The target is a DUF7734 domain-containing protein from Cyanophyceae.

Target sequence: MRALPWPLALERYSQDHPQEVLRVEVESEGESDLVLIYRGYSSSLRRPTPPDPEAAVIPPQARFLQLERLAAPYHPERSRVLAVYRNWGELTAWLAQEGIPVTE

Starting minibinder: NNKKLSKKTLLKIKEKQGKVLEDFFSERPEVSEKIKKNIRGTYLLMMEYAIKGNVSVDELKELMKKLSAILAVHAGVDYDEAEKKFNDAIEEVQ

Here is the predicted structure of the unmutated complex.
Amino acid sequence: MRALPWPLALERYSQDHPQEVLRVEVESEGESDLVLIYRGYSSSLRRPTPPDPEAAVIPPQARFLQLERLAAPYHPERSRVLAVYRNWGELTAWLAQEGIPVTE
Amino acid sequence: NNKKLSKKTLLKIKEKQGKVLEDFFSERPEVSEKIKKNIRGTYLLMMEYAIKGNVSVDELKELMKKLSAILAVHAGVDYDEAEKKFNDAIEEVQ
């Protein structure tokens, strides 16, 4: 498998794990955003999700802050947290264990 | 199915799928109006994209999978139920 940009790697993981919801915090242009990824689809509560598959929900320059793997179904007030990855090294190590290499 | 859909057909599907979407919202008064507004906006952008692009049935079904996932994570709708009802609306028009 070719290495993927990290947002696509998360979508790839999510496609094979419909029992999980990924909750990722990102920073872009000085603002944070909380993005949910489920069944390979990313979405944000801050704005409507672009329909064009080439339009990114997580901008390519976004900085990874944190990922939580949650048990589906999603409950914003009572999330069932399966794992937390708090930095780039933890994120990329986990994705490598899952067979999903990440660029940069 | 790679058959391209006419604008007339897509507008009919949009009307039926829009009713499906609003029925999900009416069943869930606990979901905030901000969330409902976001999902409506996403749906309208999807249908505008589909109509302008004369998408096929298969392409429209892929958009409906995306909408169903959004409904599941943001509004608590069952993914399989949403996908089925959106696809049923496509089949009803054809």

All structures and mutation effects here are computed predictions, not measurements.

Problem: The first mutant has threonine in place of Ser56, a binder loop residue with no lasting target contact. Does this weaken or strengthen predicted binding?

Solution: Neither; it holds about steady, probably because threonine also stays clear of the target. The starting sequence remains the working design, which changes only when a mutant improves on it.

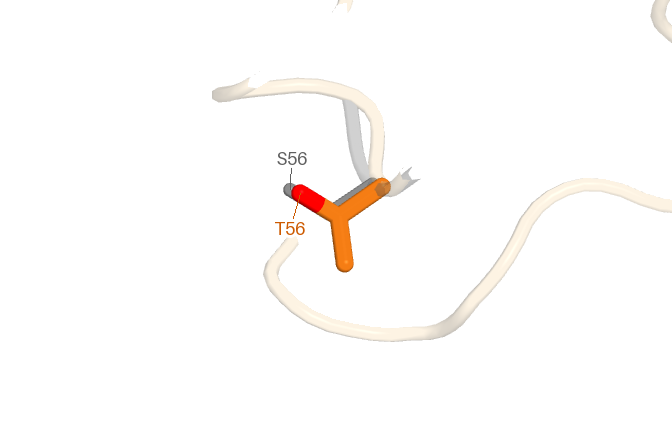
Threonine in place of binder Ser56, with the old side chain gray and the new orange; target residues, blue in other close-ups, are too distant to draw. Only one of the repeated predictions is pictured each time, with dashes for its possible hydrogen bonds; the text goes by what most predictions agree on, which may be fewer bonds.

Problem: Asparagine goes in place of Tyr49 (binder helix 2), which touches target Pro51 and Asp52, and tryptophan in place of Tyr79 (helix 4), which touches target Tyr38 and Arg39. Would this be expected to raise or lower binding?

Solution: Lower it sharply, most likely. No reliable bound arrangement emerges. Either tyrosine may supply a fit that its replacement cannot.

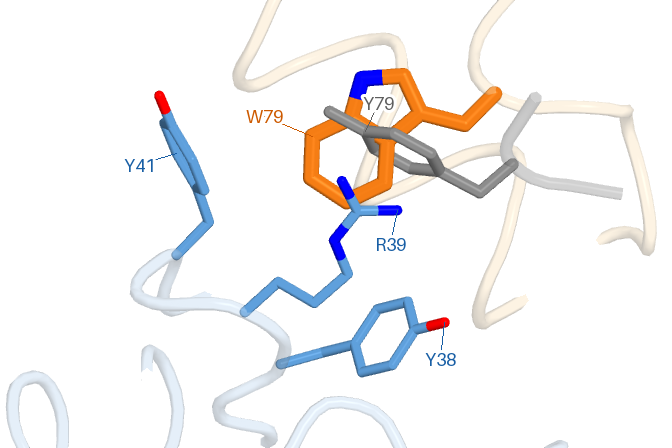
Tryptophan in place of Tyr79, with target Tyr38, Arg39 and Tyr41.

Problem: Binder Ala72 (helix 3) rests against target Tyr38. In which direction does tryptophan in its place push predicted binding?

Solution: Steeply downward. The binder cannot be placed with confidence, perhaps because the large ring overfills a space suited to a methyl group.

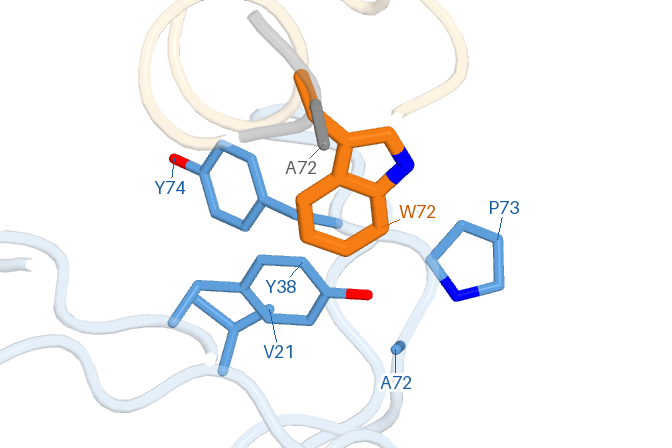
Tryptophan in place of binder Ala72, with target Val21, Tyr38 and Tyr74.

Problem: The binder takes isoleucine in place of Lys34 (helix 2), tyrosine in place of Lys66 and tryptophan in place of Val73 (both helix 3). Lys34 has no regular target partner, Lys66 touches target Tyr41 and hydrogen-bonds to the target's Pro50 backbone, and Val73 meets target Val21, Leu36 and Tyr38. Is predicted binding lower or higher?

Solution: Much lower, with no dependable docking. Crowding by the new rings is plausible, but no single mutation can be blamed.

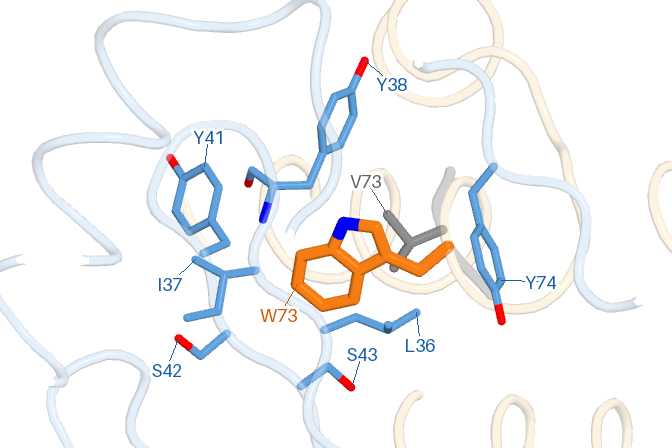
Tryptophan in place of Val73, with target Leu36, Tyr38 and Tyr41.

Problem: Tyrosine goes in place of Asn38, phenylalanine in place of Thr42 (both binder helix 2) and tryptophan in place of Lys65 (helix 3). Asn38 hydrogen-bonds to the target backbone at Leu45 and Arg47. Thr42 does so at Thr49 and touches target Pro48 and Thr49, while Lys65 meets target Tyr41. Does predicted binding weaken or strengthen?

Solution: It weakens greatly, and the binder's placement becomes uncertain. Bulky rings may prevent the close approach that backbone hydrogen bonds need.

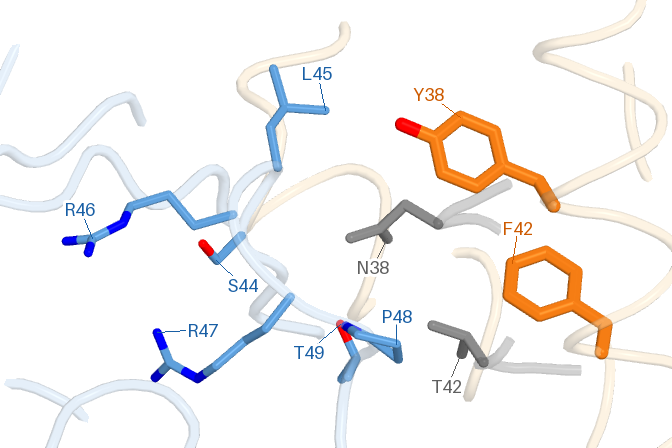
Tyrosine in place of Asn38 and phenylalanine in place of Thr42, overlaid on the working design's pose beside target Ser44 through Thr49.

Problem: Binder Met46 (helix 2) lies against target Pro51. Would isoleucine in its place be expected to raise or lower binding?

Solution: Lower it, most likely. Isoleucine still touches that proline, so the contacts do not explain the loss.

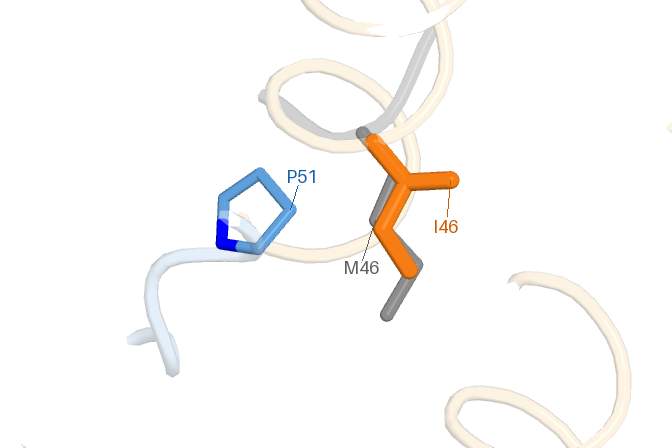
Isoleucine in place of Met46, with target Pro51.

Problem: Binder Lys66 engages target Tyr41 and the Pro50 backbone. Which way does phenylalanine in its place push predicted binding?

Solution: Downward. The ring meets target Tyr41 and Thr49 but cannot keep the hydrogen bond, and binder Thr42 loses its own bond and packing. Lysine's amine may help hold this target loop against the binder.

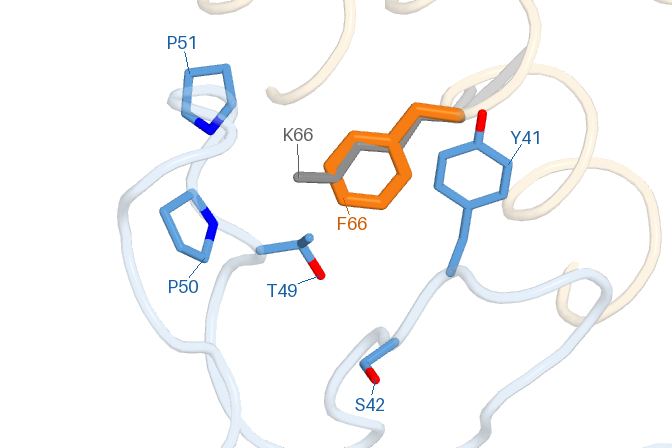
Phenylalanine in place of Lys66, with target Tyr41, Thr49 and Pro50.

Problem: Binder Ile70 (helix 3) contacts target Ser43 and Thr49. Is predicted binding lower or higher with threonine in its place?

Solution: Neither; essentially the same, so isoleucine stays. Threonine only grazes both residues, suggesting that close packing here contributes little.

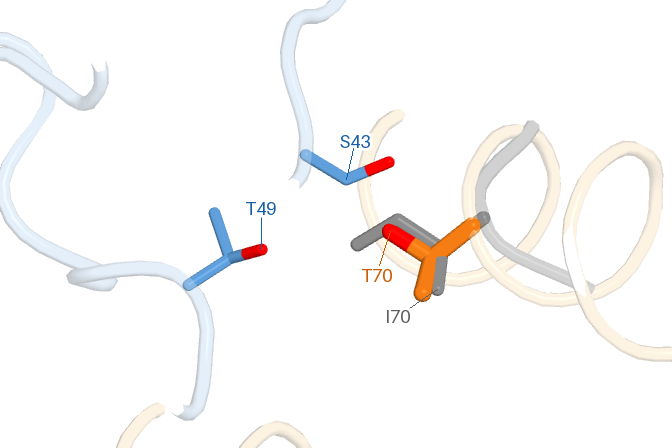
Threonine in place of Ile70, with target Ser43 and Thr49.

Problem: The binder takes glutamine in place of Asn38, which bonds to target backbone, and isoleucine in place of Ala69 (helix 3), which touches target Tyr41. Does this weaken or strengthen modelled binding?

Solution: It weakens it severely, leaving no trustworthy complex. Both side chains grow, and either might spoil a close fit.

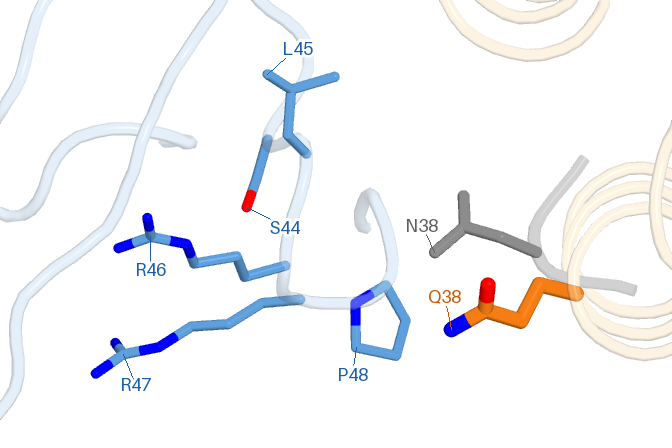
Glutamine in place of Asn38, with target Leu45 and Arg47.

Problem: On binder helix 3, histidine goes in place of Lys65 and isoleucine in place of Ala72, which touch target Tyr41 and Tyr38 respectively. Should we expect binding to rise or fall?

Solution: Fall, most likely. Both contacts persist and binder Val73 gains target Tyr74, but binder Tyr79 loses target Tyr38. The larger isoleucine may displace it, though histidine could also contribute.

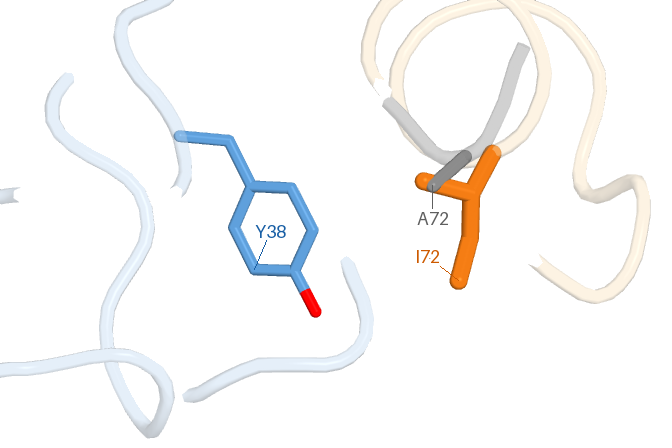
Isoleucine in place of binder Ala72, with target Tyr38.

Problem: Binder Thr42 touches target Pro48 and hydrogen-bonds to the target's Thr49 backbone. In which direction does isoleucine in its place move predicted binding?

Solution: Downward. Isoleucine merely brushes target Thr49, and binder Tyr49, Ile70 and His74 lose some packing. Binder Leu63 reaches target Pro53 and binder Asp80 forms a salt bridge with target Arg39, but these apparently cannot replace the hydroxyl's bond.

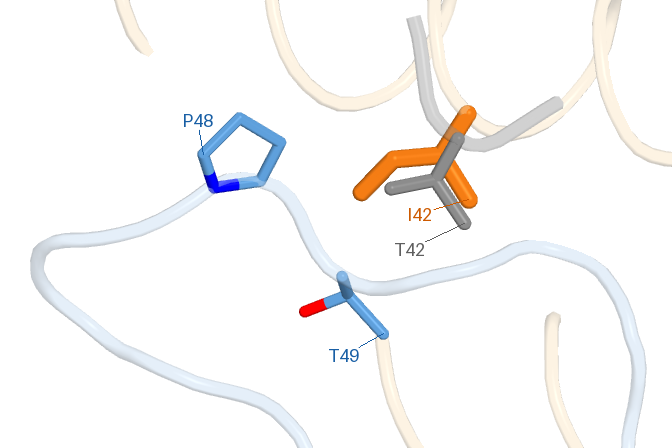
Isoleucine in place of Thr42, with target Pro48 and Thr49.

Problem: Valine in place of binder Thr42 keeps the shape but swaps the backbone-bonding hydroxyl for a methyl. Is computed binding lower or higher?

Solution: Lower. Valine skims target Thr49 and Pro51, and packing elsewhere thins, although the same salt bridge appears. With size matched, the missing hydrogen bond is the likely cause.

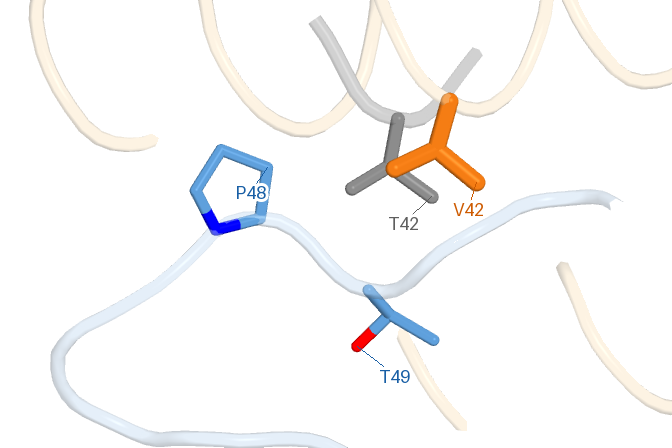
Valine in place of Thr42, with target Pro48 and Thr49.

Problem: Leucine goes in place of Ile35 (binder helix 2), which grazes target Leu45, and glycine in place of Ala69, which rests on target Tyr41. Does predicted binding weaken or strengthen?

Solution: It weakens. Leucine keeps the faint contact, but glycine leaves target Tyr41 and only brushes target Tyr38. Binder Glu62 loses its hydrogen bond to target Tyr41, while binder Asn38 gains one to the target's Ser44 backbone. Alanine's methyl may support both helix and tyrosine, though its effect is not isolated.

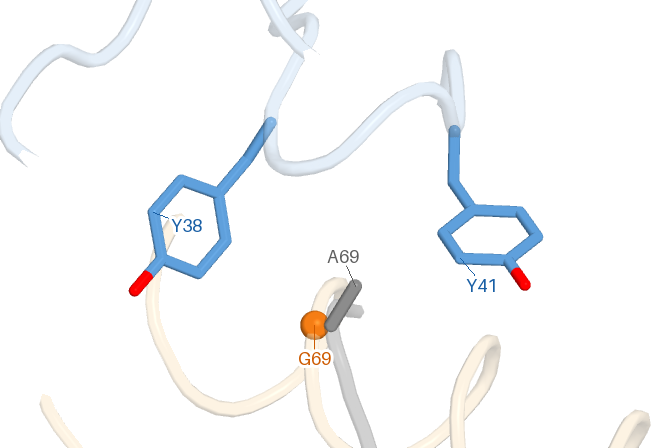
Glycine in place of Ala69, with target Tyr38 and Tyr41.

Problem: Binder helix 2 takes serine in place of Lys34 and asparagine in place of Gly53, neither of which consistently touches the target. Would this be expected to raise or lower binding?

Solution: Raise it, most likely, and both mutations enter the working design. Neither new residue makes a lasting target contact, so the gain is unexplained.

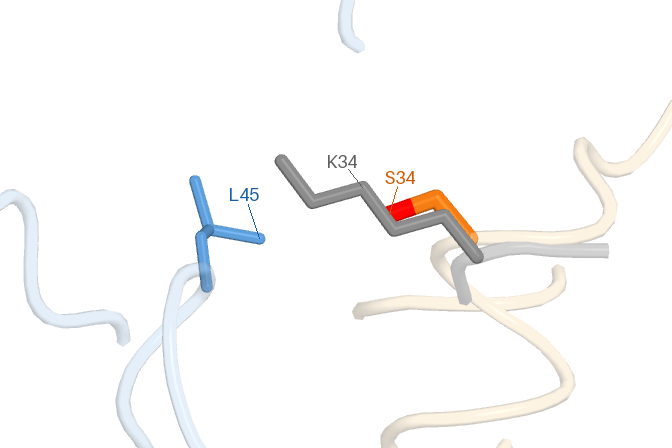
Serine in place of Lys34, with target Leu45.

Problem: Tryptophan goes in place of Gly41 (binder helix 2), isoleucine in place of Leu63 (helix 3) and valine in place of Lys66. Gly41 and Leu63 graze target Pro48 and Pro51 respectively, while Lys66 engages target Tyr41 and Pro50. Which way does predicted binding move?

Solution: Far downward. Tryptophan lies against target Pro48 and binder Tyr49 gains target Pro53, but isoleucine loses contact and valine keeps only target Tyr41. Losing lysine's backbone bond probably contributes.

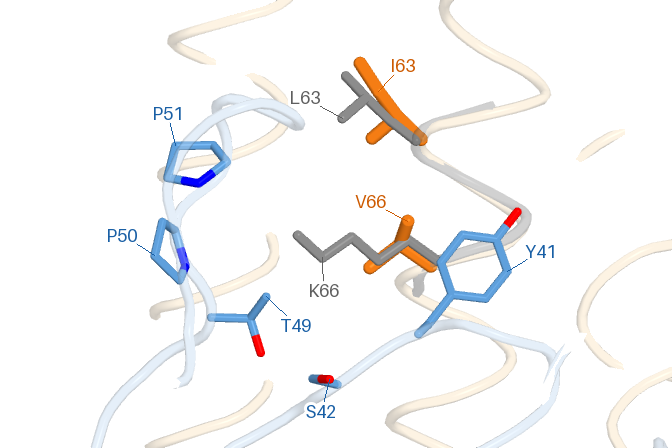
Valine in place of Lys66 and isoleucine in place of Leu63, with target Tyr41, Pro50 and Pro51.

Problem: Glutamine goes in place of both binder Leu45 (helix 2), which touches target Pro51, and binder Tyr79, which touches target Tyr38 and Arg39. Is predicted binding lower or higher?

Solution: Lower. Gln45 meets target Pro48 and Pro51, and binder Asn38 and Leu63 gain contacts, but Gln79 scarcely reaches the old partners and binder Ala72 loses target Tyr38. The missing aromatic ring may outweigh the gains, though either mutation could be responsible.

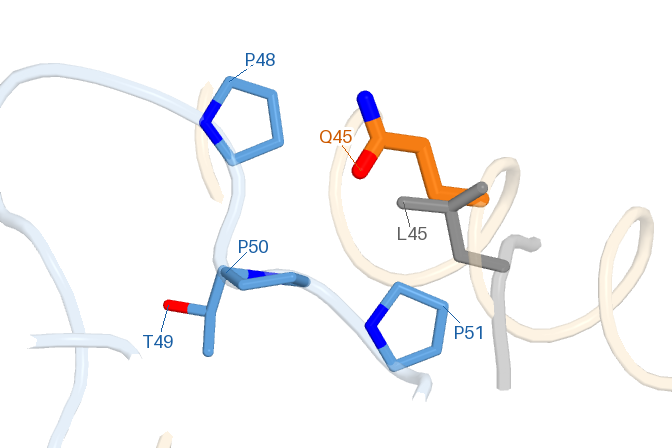
Glutamine in place of binder Leu45, with target Pro48 and Pro51.

Problem: Binder Gly41 only just reaches target Pro48. Does alanine in its place weaken or strengthen predicted binding?

Solution: It strengthens it, and alanine joins the working design. Its methyl settles against target Pro48, while binder Leu63 closes on target Pro51. Alanine probably fills a small gap and may also steady the helix.

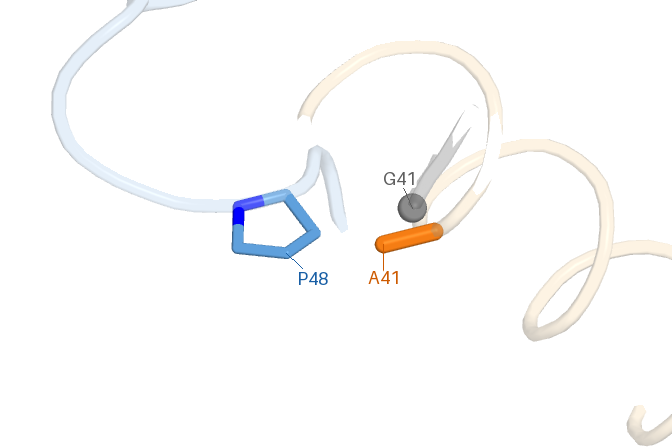
Alanine in place of Gly41, with target Pro48.

Problem: The binder takes lysine in place of Leu44, isoleucine in place of Met47 (both helix 2) and glutamine in place of Leu60 (helix 3). None of the old residues holds a target contact. Would binding be expected to rise or fall?

Solution: Rise, most likely, and all three are carried forward. The new residues also stay off the target, but binder Lys66 adds a hydrogen bond to the target's Pro51 backbone. The helices may shift subtly, though no single mutation can be credited.

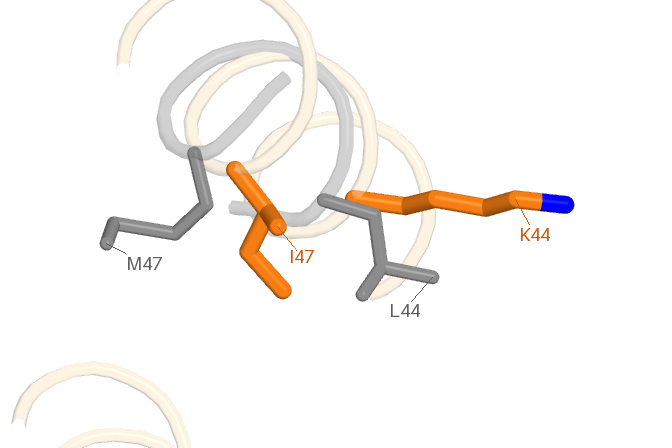
Lysine in place of Leu44 and isoleucine in place of Met47, with no target residue near enough to draw.

Problem: Phenylalanine goes in place of binder Lys66, now bonded to the backbone of target Pro50 and Pro51, and methionine in place of Ala69. Both old residues touch target Tyr41. In which direction does this push predicted binding?

Solution: Sharply downward. Both replacements keep target Tyr41, with phenylalanine also meeting target Thr49 and Pro51 through Pro53, and methionine target Tyr38, Ser42 and Ser43. Yet the backbone bonds from binder Lys66 and Asn38 vanish, and binder Ile35 loses target Leu45. Broader packing apparently cannot compensate.

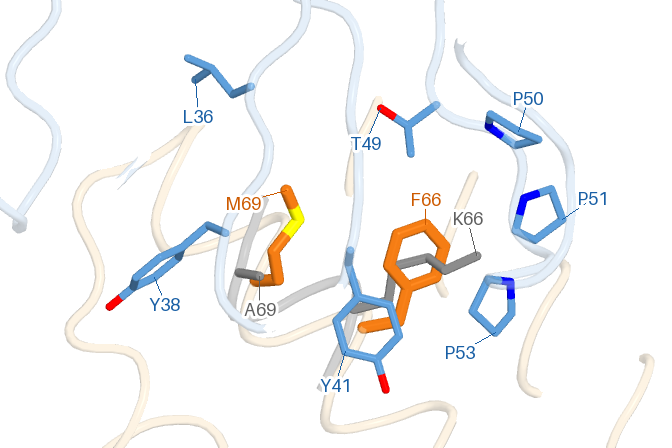
Phenylalanine in place of Lys66 and methionine in place of Ala69, with target Tyr38, Tyr41, Thr49 and Pro51.

The best design carries serine in place of Lys34, alanine in place of Gly41, lysine in place of Leu44, isoleucine in place of Met47, asparagine in place of Gly53 and glutamine in place of Leu60. Its interface is confidently modelled, and its predicted binding is far better than that of the start.

Final sequence: NNKKLSKKTLLKIKEKQGKVLEDFFSERPEVSESIKKNIRATYKLMIEYAIKNNVSVDEQKELMKKLSAILAVHAGVDYDEAEKKFNDAIEEVQ

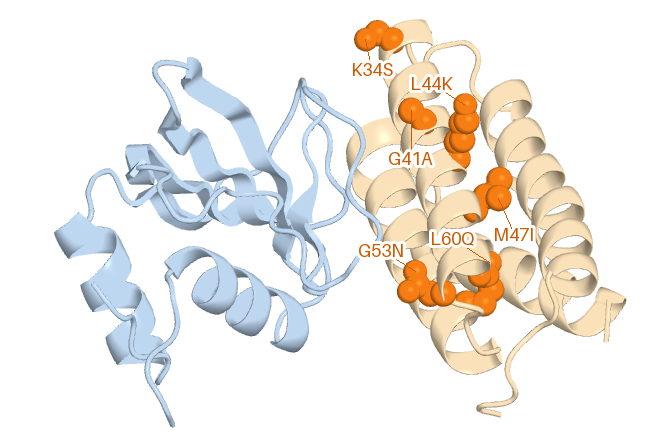
The final complex, with the target pale blue, the binder pale orange and the mutated side chains as orange spheres.

For this target, the predictions favor a binder that hydrogen-bonds to the loop backbone from target Leu45 to Pro51. Binder Asn38, Thr42 and Lys66 supply those polar groups, with single mutations supporting the latter two. Nearby, they favor nonpolar packing on the target's prolines: a small alanine at binder position 41 against target Pro48, and binder Leu45, Met46, Tyr49 and Leu63 around target Pro51.

Along the target's strands, the favored binder keeps Ala69 and Ala72 small beside target Tyr41 and Tyr38, with Val73 compact and nonpolar and Tyr79 aromatic, though much of this evidence comes from combined mutations. Binder Glu62 and His74, never varied, hydrogen-bond to target Tyr41 and Ser43, while binder position 70 tolerates threonine.

Mutations away from the interface can also improve predicted binding. The predictions argue against putting bulky side chains in snug positions, and against trading backbone hydrogen bonds for more hydrophobic contact.